The target was the Asp23/Gls24 family envelope stress response protein from Bacillota, possibly just one domain of it.

Target sequence: MASIRYNPNGQKGRISYNTDIVSGIIALSLQETEGIELVPSRSKGIKVNFEKEGIFADISVIAHYGYSVPELAFAIQQTVKQMVESMTKYRIAKVDVHIQSVIFPEQTPPVVPAAPESAEQAENRKA

Starting minibinder: DYEPLEIVFKLDDDEDRRSLIYIKDGSKLIFSEEEIEKFKDMTAEELVEELEKRLAEKKRKKN

Predicted starting complex, target first:
Amino acid sequence: MASIRYNPNGQKGRISYNTDIVSGIIALSLQETEGIELVPSRSKGIKVNFEKEGIFADISVIAHYGYSVPELAFAIQQTVKQMVESMTKYRIAKVDVHIQSVIFPEQTPPVVPAAPESAEQAENRKA
Amino acid sequence: DYEPLEIVFKLDDDEDRRSLIYIKDGSKLIFSEEEIEKFKDMTAEELVEELEKRLAEKKRKKN
């Protein structure tokens, strides 16, 4: 029997791939956004749920020092909504953006005497 | 050590409504779109300082 390399019935995977496609679109949107870092995780901080109202997107990012966090979050929300709805047939019902932390750019290395800034000096030591 | 800082911006397309939630130490502050507008010109550091100030004011009522 010759293996069927092309199988029209196998196209049902498009529904699964739409979930992956939506997550990929969101990840691209985040990578294009200046002033954030993606969360270093398997999902890149992106969670997508398909609900009766539309897609619920829950996105976590790390914001850079010096950027306006409300403007970053708004830009992410608008870009994600616009890109997902223009590139798929799905509607975005909610976009929640979590700012997990703020990082400082490495413009000046800290002057550390010998070790990390953790409490090396007298913490609970009584002399 | 660090404190988990979680600032959540919610957009609900059904009502075209935004809100900001600040979560720290099991406490939660919720801000409407009007308050978010006041924050939009702040840097990340300025915003965190403002949120911490407001959280401290909320905790002042423990008596």

All structures and changes in binding described here came from computation, not experiment.

The first design, R18P, reduced predicted binding. Arg18, in the binder's third strand, had rested against the target's Phe74, and with proline there the complex could not be modelled reliably. Proline lacks a backbone NH and fits poorly in most strand positions, so it may have distorted the binder. The starting sequence remained the working design.

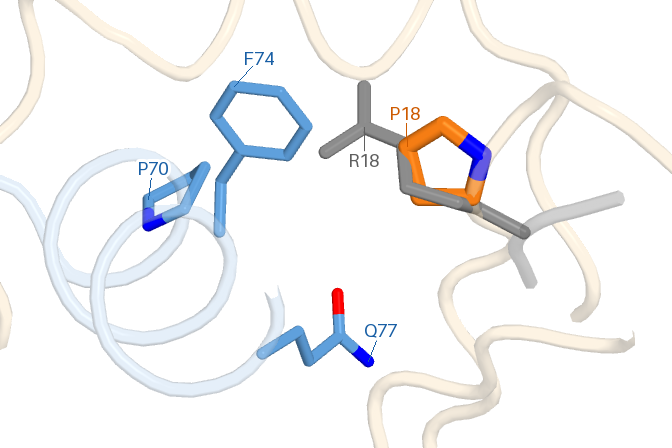
R18P near the target's Pro70, Phe74 and Gln77, with the old side chain in gray, the new one in orange and target residues in blue. These views use one predicted model apiece and draw its polar contacts as dashes; the description keeps to bonds found in a majority of the models.

L11A left predicted binding about unchanged and was not kept. In the binder's second strand, Leu11 had lain against the target's Gln77 and Val95 and made a backbone hydrogen bond with Val95. Alanine only grazed that area, while the binder's Leu5 gained contact with the target's Val102. The leucine seemed dispensable at this stage.

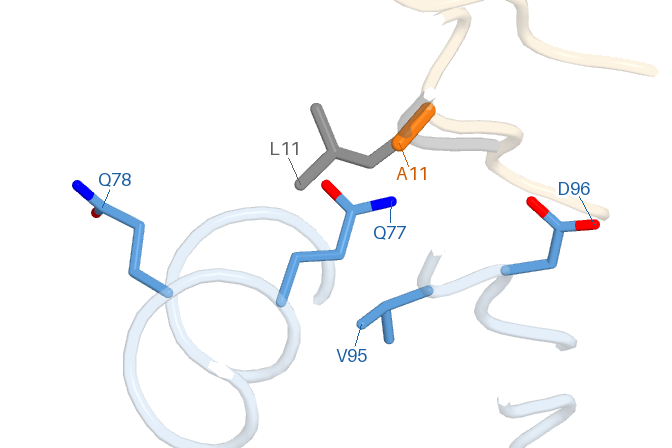
L11A with the target's Gln77, Gln78, Val95 and Asp96.

T43D made no appreciable difference to predicted binding and was set aside. Thr43, in the loop between the binder's helices, had only brushed the target's Gly66, Tyr67 and Ser68, and aspartate stayed similarly peripheral. The binder's Glu45 picked up contact with the target's Phe104, without evident benefit.

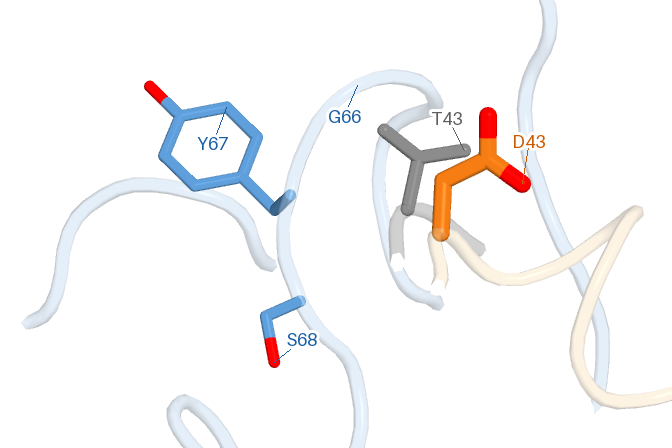
T43D beside the target's Gly66, Tyr67 and Ser68.

I36S gave a poorer predicted binder and was dropped. Ile36, in the binder's first helix, had made only slight contact with the target's Pro70, yet the serine variant had no dependable binding pose. So light a contact hardly explained the loss; a small polar residue may instead have weakened the binder's own hydrophobic packing.

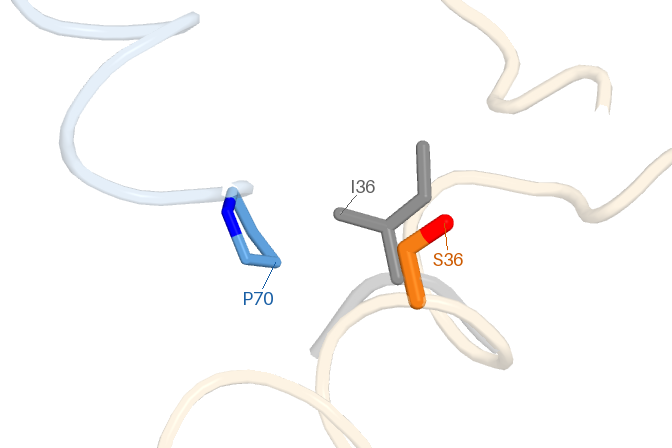
I36S, laid onto the earlier design's pose, near the target's Pro70.

With I7M, predicted binding improved, and the variant became the working design. Like isoleucine, methionine at this second-strand position lay against the target's Ile99 and hydrogen-bonded to it backbone to backbone. Its longer, more flexible side chain may have fitted the hydrophobic surface better, though the contacts showed no difference.

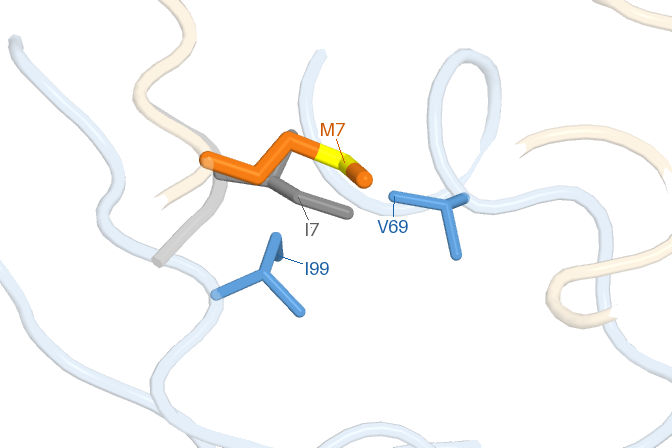
I7M with the target's Val69 and Ile99.

D1G left predicted binding much as it was and was not adopted. Asp1, at the start of the binder's first strand, had no persistent contact with the target. Glycine formed a backbone hydrogen bond with the target's Phe104, but a bond at a chain end, where strands often fray, may have been worth little.

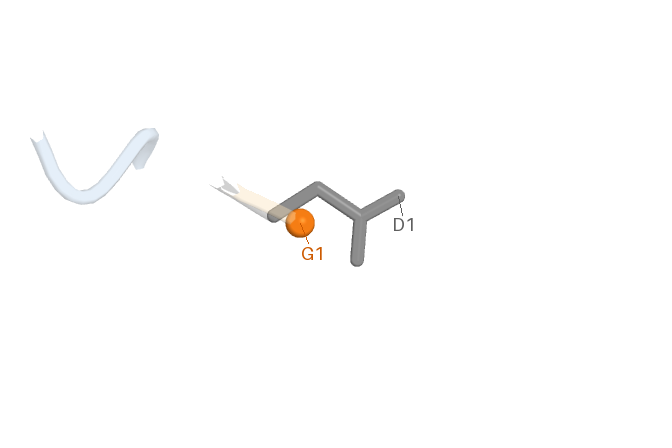
D1G, with no target residue near enough to be drawn.

K10G+L47I sharply reduced predicted binding and was discarded. Lys10, in the binder's second strand, had lain against the target's Asp96 in a salt bridge, and Leu47, in the second helix, had covered the target's Val69 and Pro70. No reliable pose remained. Glycine removed the charge and could have loosened the strand, while β-branched isoleucine could have fitted the helix poorly. Either swap, or both, may have been responsible.

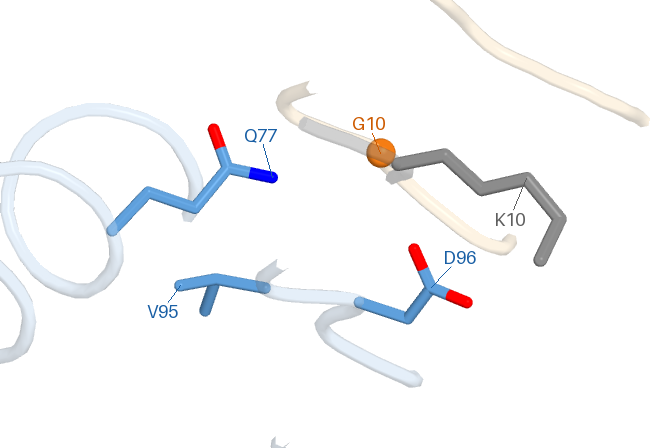
The K10G swap with the target's Gln77, Val95 and Asp96.

R18P, now on the design carrying Met7, gave a much poorer predicted binder and was not retained. Once more, replacing the arginine that met the target's Phe74 left the binding pose uncertain, consistent with proline disrupting the binder's third strand.

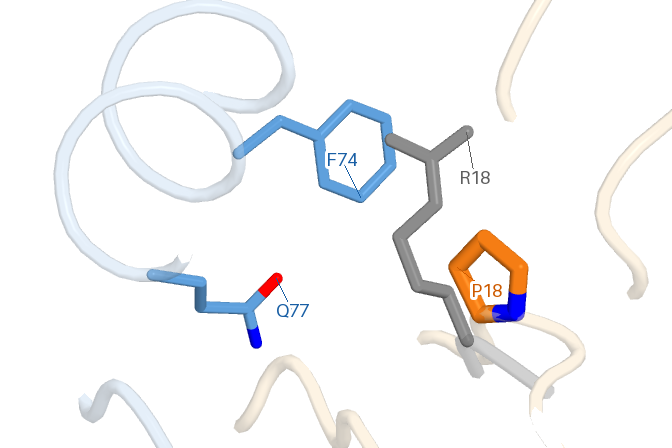
R18P beside the target's Phe74 and Gln77.

D13F greatly improved predicted binding and entered the working design. Asp13, in the loop after the binder's second strand, had formed a salt bridge with the target's Lys81 and contacted Ala93. Phenylalanine kept the backbone hydrogen bond to Ala93 and nestled among the target's Gln77, Lys81, Ile92, Ala93 and Val95. Burying a ring between the target's helix and strand probably outweighed the lost charge pair. The binder's Leu11 also gained contact with the target's Phe74, as did the binder's Glu45 with Phe104.

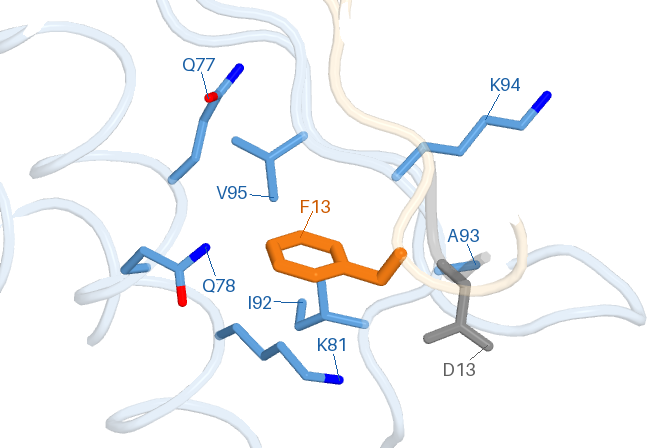
D13F among the target's Gln77, Gln78, Lys81, Ile92, Ala93, Lys94 and Val95.

After L11M, predicted binding was essentially unchanged, so leucine stayed. Methionine preserved the contacts with the target's Phe74 and Gln77 and the backbone bond to Val95, adding a hydrogen bond to Asp96. Together with the alanine result, this suggested a tolerant position in the binder's second strand.

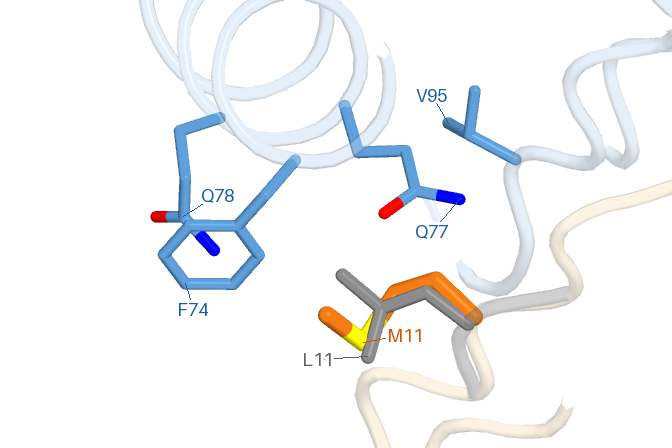
L11M with the target's Phe74, Gln77, Gln78 and Val95.

R18M was neither a better nor a poorer predicted binder, and arginine was retained. Methionine lay against the target's Phe74 as arginine had, though the binder's Glu45 lost its packing against the target's Tyr65. The positive charge thus appeared unnecessary, pointing to proline's backbone effects as the likelier cause of the earlier losses.

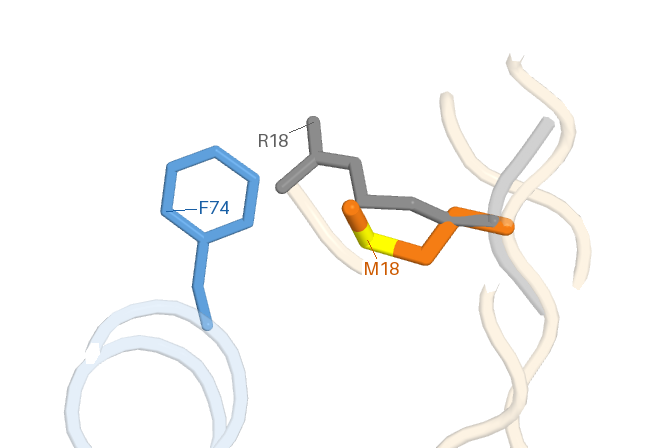
R18M next to the target's Phe74.

F13Y held predicted binding about level and was not carried forward. Tyrosine occupied the same site against the target's Lys81, Ile92, Ala93 and Val95 and hydrogen-bonded to the backbone of Gln77. The ring seemed to be what mattered in this binder loop, with the hydroxyl perhaps only repaying the cost of leaving water.

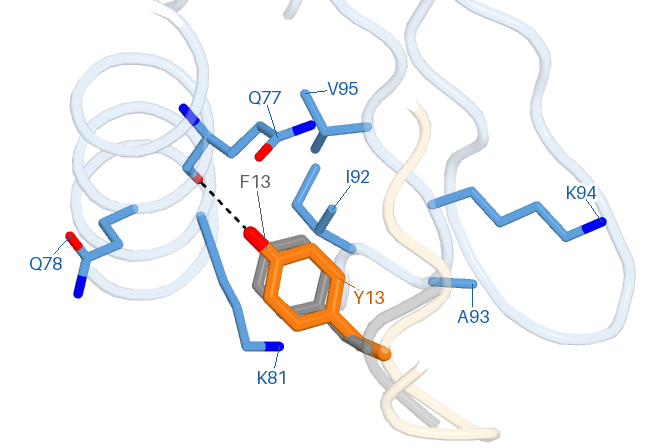
F13Y among the target's Gln77, Gln78, Lys81, Ile92, Ala93, Lys94 and Val95.

D1G+E45Q made a better predicted binder, and both swaps joined the working design. The binder's Gly1 skimmed the target's Val102, Ile103 and Phe104, where aspartate had made no lasting contact. In the binder's second helix, Gln45 still lay against the target's Tyr65 and Phe104, without glutamate's hydrogen bond to Tyr65. A neutral amide may have been easier to bury beside those rings. D1G alone had been neutral, but on an earlier design, so the credit could not be firmly assigned.

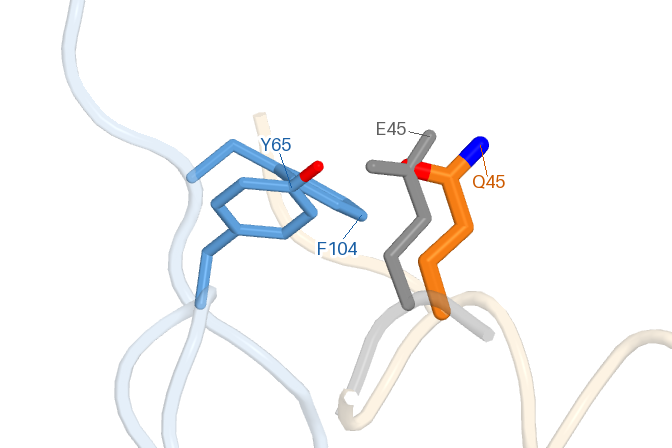
The E45Q swap with the target's Tyr65 and Phe104.

F9L improved predicted binding and was kept. In the binder's second strand, leucine met the same target residues as phenylalanine, Val69, Pro70, Ala73 and Ile99, and preserved the backbone hydrogen bonds to Gln77 and Val97. The target's Pro70 gained contact with the binder's Lys40 and lost it with Leu47. The smaller side chain may have let the proteins settle together more comfortably, although its own contacts did not show why.

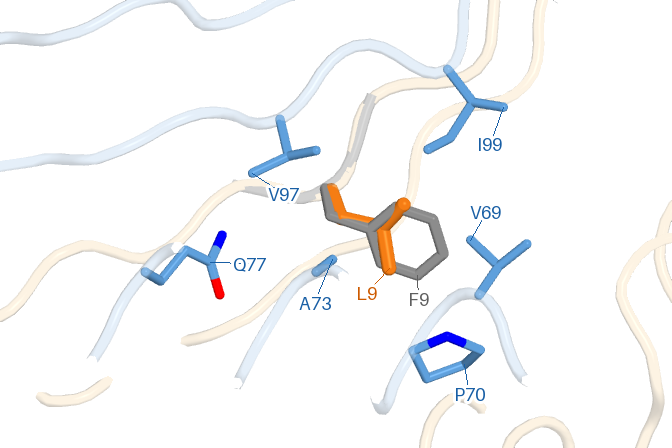
F9L, with the old binder laid onto the new pose, among the target's Val69, Pro70, Ala73, Gln77, Val97 and Ile99.

D12F reduced predicted binding, so aspartate stayed. Both residues, at the end of the binder's second strand, lay against the target's Lys94, but with phenylalanine the binder's Lys10 came close to that lysine. Removing the acid probably left the two positive charges less well compensated.

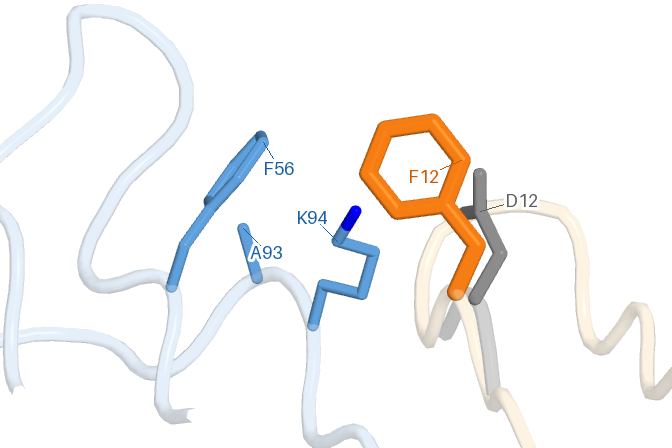
D12F near the target's Phe56, Ala93 and Lys94.

E3Y improved predicted binding and became part of the working design. Glu3, in the binder's first strand, had made only glancing contact with the target's Gln100, Ser101 and Val102. Tyrosine lay against the target's Phe104 and formed a backbone hydrogen bond with Val102, suggesting that aromatic packing helped secure the strand pairing.

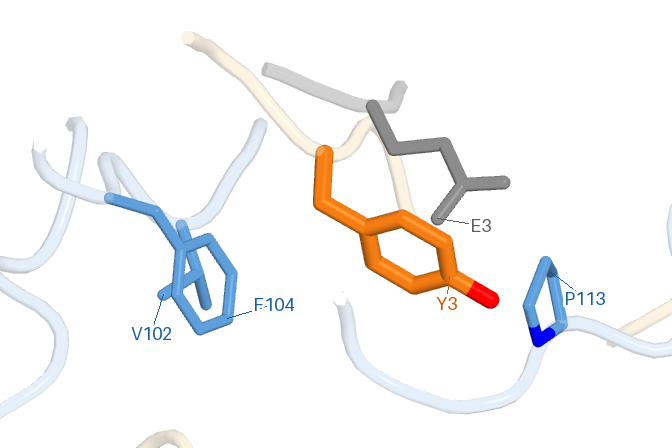
E3Y with the target's Val102, Phe104 and Pro113.

That design, carrying D1G+E3Y+I7M+F9L+D13F+E45Q, was the best overall and a far better predicted binder than the start, with a confidently modelled interface.

Final minibinder: GYYPLEMVLKLDFDEDRRSLIYIKDGSKLIFSEEEIEKFKDMTAQELVEELEKRLAEKKRKKN

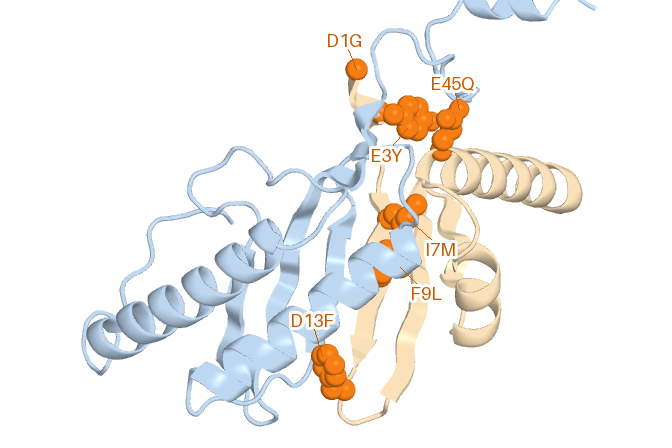
The final complex, with the target in pale blue, the binder in pale orange and side chains that differ from the start as orange spheres.

The predictions favored a binder that paired its backbone along the target from Ala93 to Phe104 and covered the neighboring nonpolar surface. The largest gain came from an aromatic ring at binder position 13, between the target's Lys81, Ile92 and Val95. Also favored were leucine at binder position 9 against the target's Val69, Pro70 and Ala73, methionine at 7 against Ile99, and tyrosine at 3 against Phe104. Glutamine at 45, beside the target's Tyr65 and Phe104, was supported only together with glycine at 1.

The models also favored keeping the binder's Asp12 opposite the target's Lys94, Ile36 near Pro70 and, less separably, Lys10 opposite Asp96 and Leu47 by Val69. Binder positions 11 and 43 tolerated the swaps tried, and 18 accepted either long side chain against the target's Phe74. The predictions argued against proline at 18, serine at 36, phenylalanine at 12, and glycine at 10 combined with isoleucine at 47.